How can a small helical binder cover a surface rich in flexible, greasy methionines while also accommodating the charged side chains among them? That was the problem posed by a helical stretch of an H-NS family nucleoid-associated regulatory protein from Acetobacteraceae. The structures here were modeled, and every effect on binding is a prediction drawn from them.

Target sequence: MSGQGSIDLSGMSVPELRELMASAEARIEEVQAEARRSMRSKMEEMAASAGMTIDEIFAMRITAKPTRKPRKAAVRPATGSAEPKYRSPATGETWTGRGRPPEWMKGMDKAAREKFRI

Starting minibinder, 66 residues: PSLEERLERMKKRLEELKDRVEESGSPKLKVLYRMIKEVLESGMDAEVALEMGYELFEVIMEALNQ

Here is the predicted structure of the unmutated complex.
Amino acid sequence: MSGQGSIDLSGMSVPELRELMASAEARIEEVQAEARRSMRSKMEEMAASAGMTIDEIFAMRITAKPTRKPRKAAVRPATGSAEPKYRSPATGETWTGRGRPPEWMKGMDKAAREKFRI
Amino acid sequence: PSLEERLERMKKRLEELKDRVEESGSPKLKVLYRMIKEVLESGMDAEVALEMGYELFEVIMEALNQ
């Protein structure tokens, strides 16, 4: 339990705890949204003071997308053999290691993928 | 690691890029470097700072990665 000057949870009913959780989540979202807006405004000012727009600086994207886009890995081989590299033990599906991974491969790091290697 | 440790690591990575940004001579890279520095050092919410910092680092690294 937290010390003095904090919220005492031990006397709260389940409905009271749920209301507290919802309020805290809402407040977190408000704080984070304001932080994003404030920083975006600062970045727009920084770009403008340099005679640019924020789009010119970023070229394409300002907000997060995974940076792990497949580059040329999908086409690096001469695609002649179509060799599967991975196989799902649950479904028997295979994947060549090129292009978009199937759902059963998503979220796996490189070490975890070795378990499925043919 | 804690949010504060991750933020500190990102600040160190940014400092390591300072010379490369200056050597590039690119106004775009210089502004981008300053934006990342502001995100990391403003004292804003650490979770948002890390989120924005990761995004901006991908942009600056792509640009530096000739």

Initially, the binder's second and third helices and their connecting loop lay against the target's Met39, Met43, Met46, Ile57 and Phe58, with polar links to its Gln32, Arg36 and Lys42. Each variant was made from the running best and compared with it; substitutions always refer to the binder.

Val31→Leu/Val48→Met/Glu51→Gln ranked worse. Leu31 in helix 2 added the target's Ala47 to valine's contacts, and Met48 in helix 3 added its Ala35. However, neutral Gln51 gave up the salt bridge to the target's Arg36, and the binder's Asp45 lost its hydrogen bond to Gln32. The polar losses may have outweighed the extra packing.

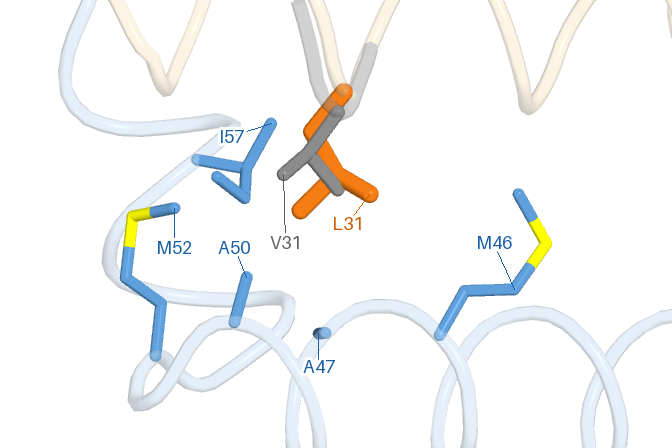
Val31→Leu near the target's Met46, Ala47 and Ile57, with the old side chain gray, the new one orange and target residues blue. These views use one predicted model apiece and draw its polar contacts as dashes; the description keeps to bonds found in a majority of the models.

Lys28→Phe/Met35→Ile/Met52→Phe gave a predicted loss. Both rings reached more of the target, but in helix 2 the shorter, branched Ile35 lost the target's Ala47, and the binder's Val31 and Leu32 slipped off Ile57. The added bulk may have displaced existing packing.

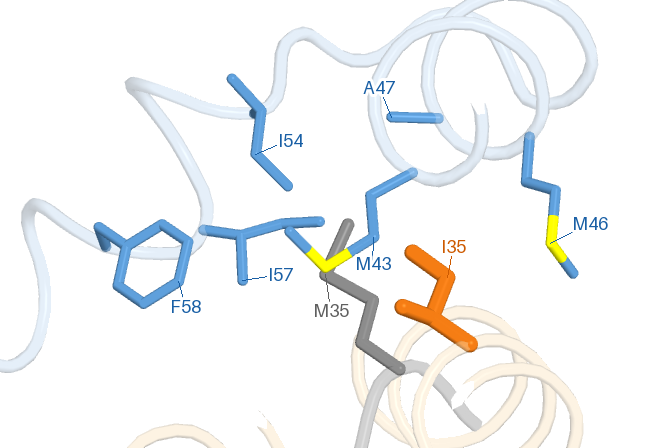
Met35→Ile beside the target's Met43, Met46 and Ala47.

Val48→Ala alone ranked far lower. This helix 3 valine had rested against the target's Gln32 and Arg36, and without it the binder could not be placed reliably. Alanine was probably too small to cover the nonpolar stems of those side chains.

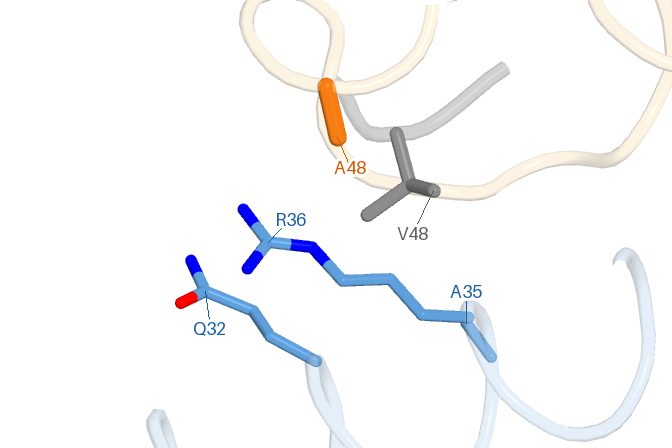
Val48→Ala beside the target's Gln32, Ala35 and Arg36.

For Ile36→Ala, the predicted effect was strongly negative, and the binding arrangement became uncertain. Ile36, in helix 2, had no lasting target contact, so it may instead have supported the binder's own core.

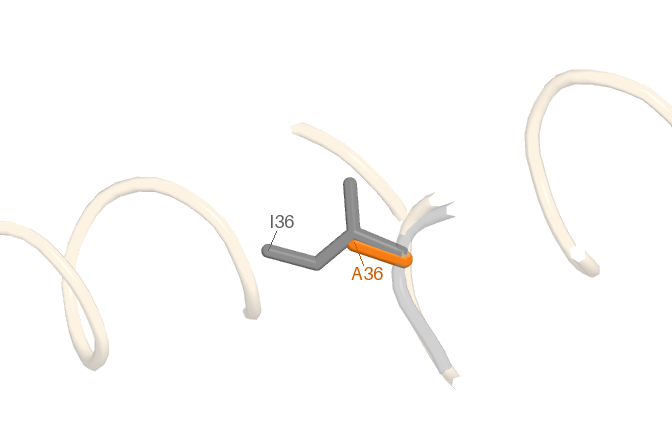
Ile36→Ala overlaid on the earlier pose, with no target residue close enough to draw.

Leu32→Lys/Glu38→Asn/Asp45→Asn brought a large predicted loss, with no dependable placement. It put a charge where helix 2 had met the target's Ile57, removed the acid paired with its Lys42, and altered a loop residue hydrogen-bonded to its Gln32. Any of these could have been responsible.

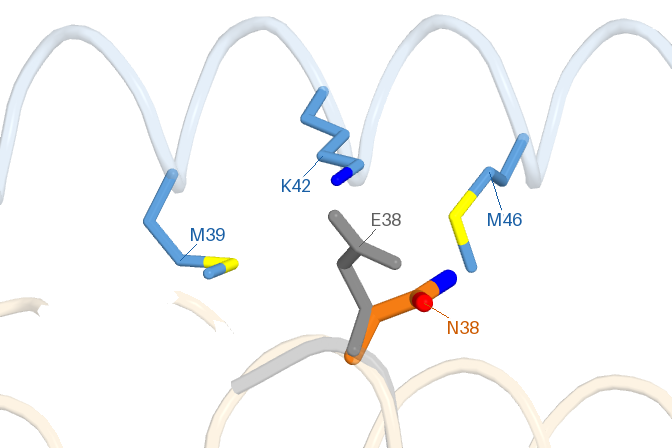
Glu38→Asn near the target's Met39, Lys42 and Met46.

Glu38→Ala/Glu55→Val/Glu58→Tyr ranked much worse, leaving the complex ill defined. Of the three glutamates, only Glu38 had steadily engaged the target, pairing with Lys42 and lying against Met39 and Met46. That made its removal the leading suspect, although the two helix 3 substitutions could have contributed.

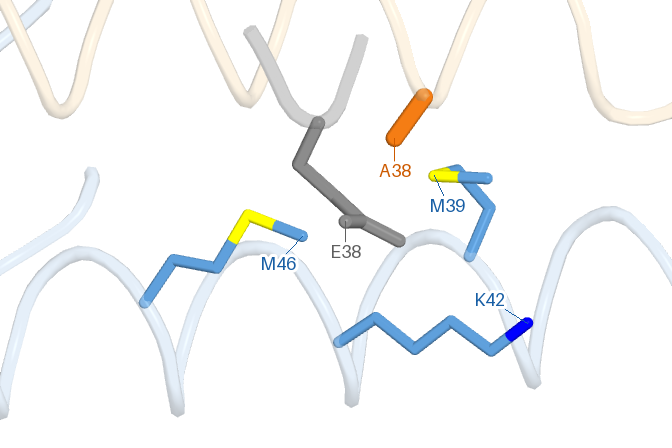
Glu38→Ala near the target's Met39, Lys42 and Met46.

Glu58→Asp left the ranking essentially unchanged. The pose shifted, but this helix 3 position kept its charge, and neither acid made a persistent target contact.

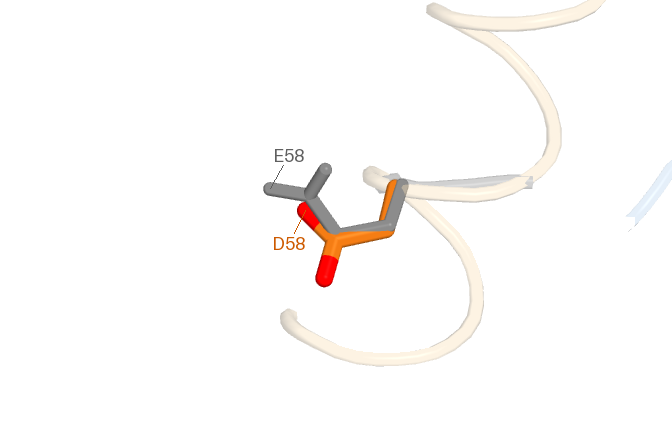
Glu58→Asp with the old binder overlaid on the new pose and no target residue within drawing range.

With Asp45→Tyr/Glu47→His/Glu55→Thr came a large predicted loss and no trustworthy pose. Asp45 in the loop and Glu47 in helix 3 had both hydrogen-bonded to the target's Gln32, whereas Glu55 had no steady partner. Replacing both carboxylates with rings plausibly disrupted that polar anchor.

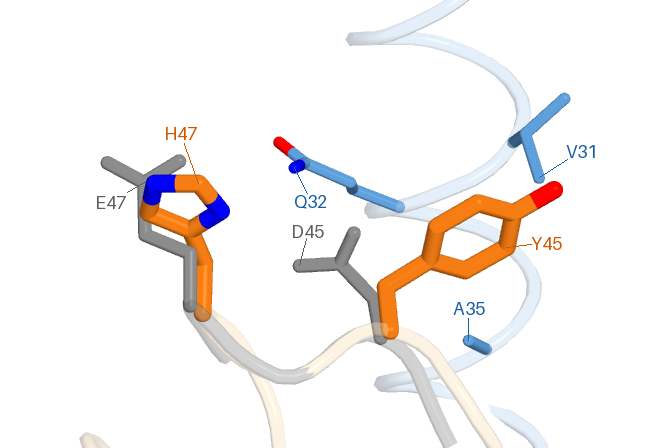
Asp45→Tyr/Glu47→His near the target's Val31, Gln32 and Ala35.

Glu62→Ala gave a predicted gain and became the running best. Late in helix 3, glutamate had made no steady target contact, but alanine nestled against the target's Arg61. The binder's Val31, Leu32 and Gln66 also picked up the target's Met52, Met60 and Ala64, respectively. An acid might have seemed the natural neighbor for arginine, yet the small side chain apparently let the surfaces settle closer.

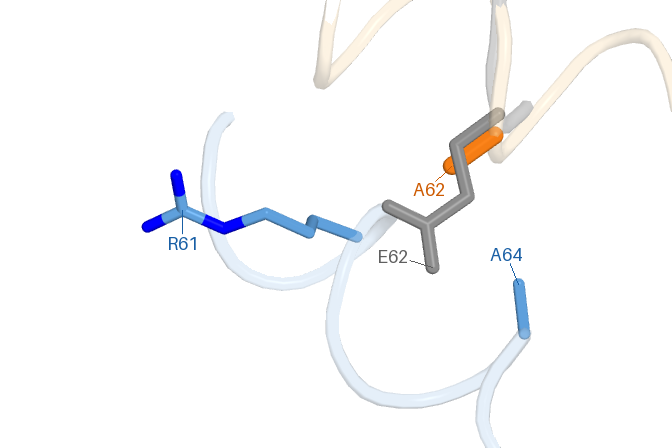
Glu62→Ala beside the target's Arg61 and Ala64.

Pro27→Trp/Lys28→Trp/Ala62→Asn ranked far lower, and no convincing complex emerged. In helix 2, Pro27 had grazed the target's Met52, while Lys28 had lain against that residue and Met60. Two tryptophans may have crowded this patch, or the larger, polar Asn62 may have spoiled the fit against Arg61.

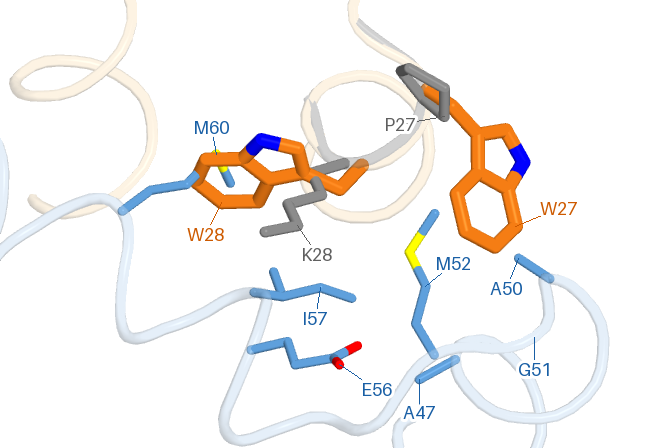
Pro27→Trp/Lys28→Trp overlaid on the earlier pose, near the target's Met52, Ile57 and Met60.

Asp19→Pro/Leu29→Ile/Ile60→Leu ranked higher and was carried forward as the running best. Ile29 in helix 2 touched the target's Met60 just as leucine had, while positions 19 in helix 1 and 60 in helix 3 had no steady target contacts before or after. The contacts did not explain the improvement, and no substitution could be credited individually.

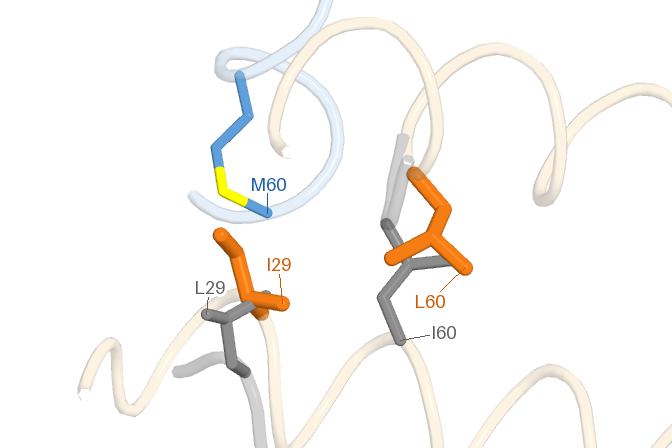
Leu29→Ile/Ile60→Leu with the target's Met60.

The predicted effect of Val31→Met/Met35→Leu/Leu56→Val was strongly negative. In helix 2, Met31 traded the target's Met52 and Ile57 for Met46, and Leu35 lost Ala47. In helix 3, the shorter Val56 kept the target's Phe58 but no longer reached Met43. Contacts with its Met60 and Ala64 also fell away. All three replacements were hydrophobic, suggesting that shape and reach mattered here.

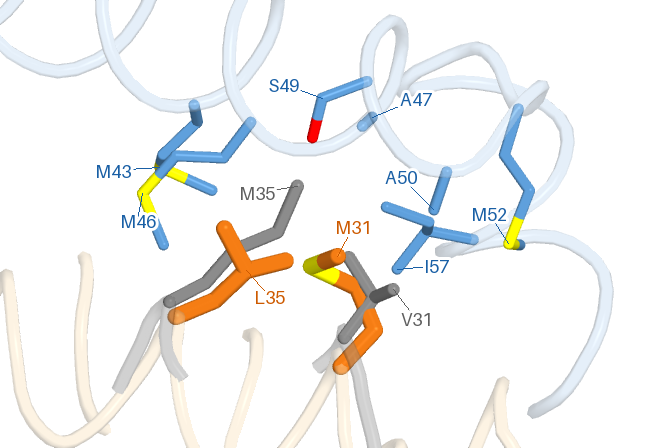
Val31→Met/Met35→Leu among the target's Met43, Met46, Ala47, Met52 and Ile57.

Glu23→Ala ranked about level with the running best and was not kept. Neither side chain at this helix 1 position steadily engaged the target.

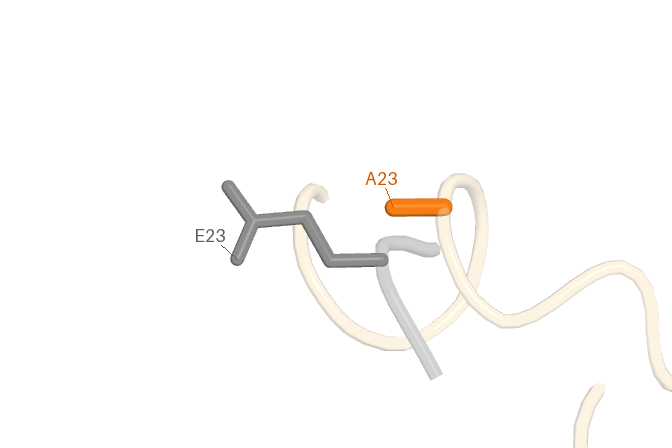
Glu23→Ala, with no target residue near enough to draw.

Leu32→Ala/Ala46→Pro/Tyr54→Ala had a roughly neutral predicted effect and was set aside. Ala32 only brushed the target's Ile57 and Met60, which leucine had covered, but the binder's Lys28 and Val59 gained contact with Ile57, perhaps compensating. The two helix 3 positions remained without steady target partners.

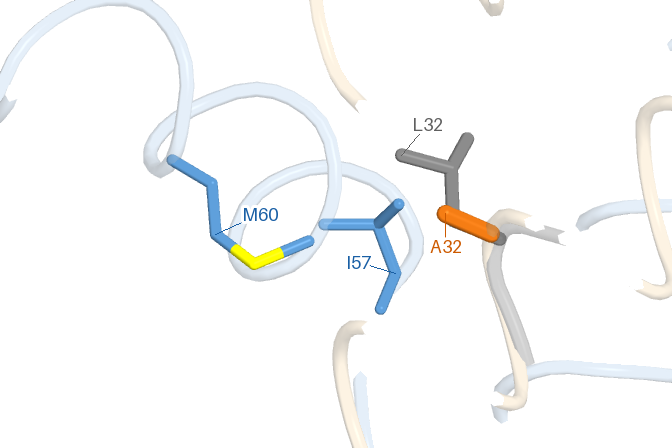
Leu32→Ala facing the target's Ile57 and Met60.

Pro19→Asp/Arg34→Glu/Val39→Ala ranked worse. In helix 2, Ala39 still touched the target's Met39 and added Met43, while position 34 skimmed Met46 with either charge. However, the binder's Glu38 lost its salt bridge to Lys42, and Ile29 left the target's Met60. These losses offered a possible explanation, though the return to aspartate in helix 1, away from the interface, could also have mattered.

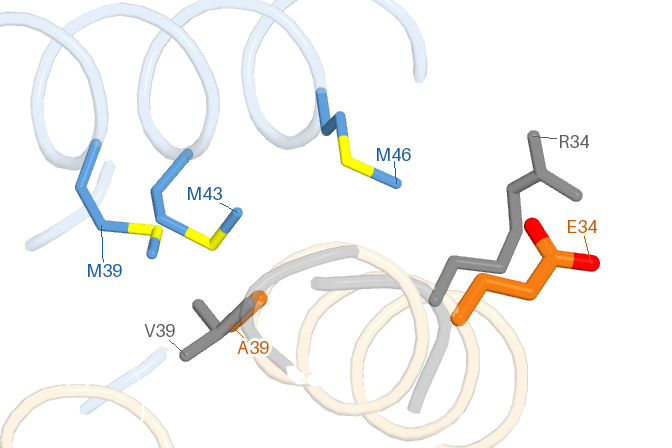
Arg34→Glu/Val39→Ala near the target's Met39, Met43 and Met46.

Leu32→Ala by itself produced no clear predicted gain or loss, and the running best stood. Contact with the target's Ile57 and Met60 again thinned as the binder's Lys28 and Val59 reached Ile57. Leucine's bulk therefore appeared dispensable here.

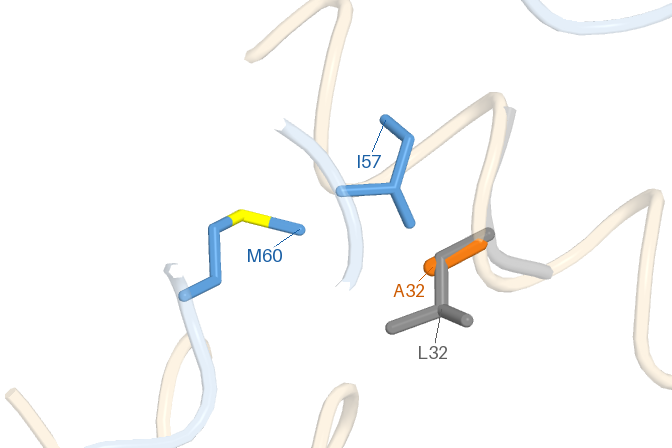
Leu32→Ala as a single substitution, beside the target's Ile57 and Met60.

The best design overall carried Asp19→Pro/Leu29→Ile/Ile60→Leu/Glu62→Ala. It ranked far higher than the start and had a confidently modeled interface.

Final sequence: PSLEERLERMKKRLEELKPRVEESGSPKIKVLYRMIKEVLESGMDAEVALEMGYELFEVLMAALNQ

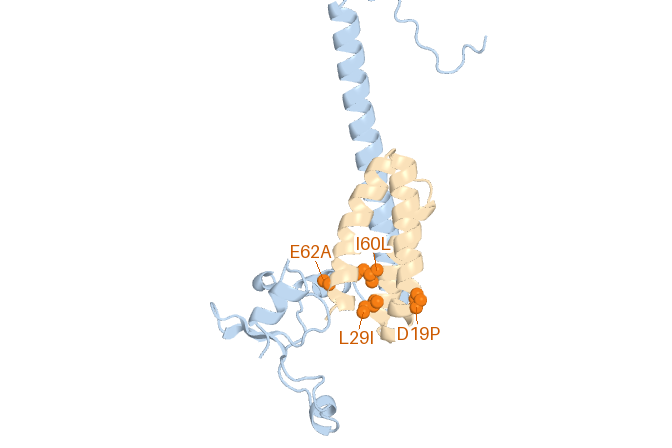
The whole final complex, with the target pale blue, the binder pale orange and side chains that differ from the start as orange spheres.

For this target, the predictions favored a closely fitted hydrophobic face with acidic edges. The binder's Met35 lay across the target's Met43, Met46, Ala47 and Ile57, flanked by Val31 against Ile57 and Leu56 against Met43 and Phe58. Position 48 needed more bulk than alanine, as did the apparently structural position 36, whereas position 32 tolerated alanine. The favored designs kept Glu38 and Glu51 opposite the target's Lys42 and Arg36, and Asp45 and Glu47 at its Gln32. Small Ala62 suited the target's Arg61, which in the final model also formed a salt bridge with the binder's Glu58.

The predictions argued against removing the acids at 38, 45, 47 and 51, placing aromatic rings around position 28, or reshaping positions 31, 35 and 56, although those warnings all came from combined substitutions.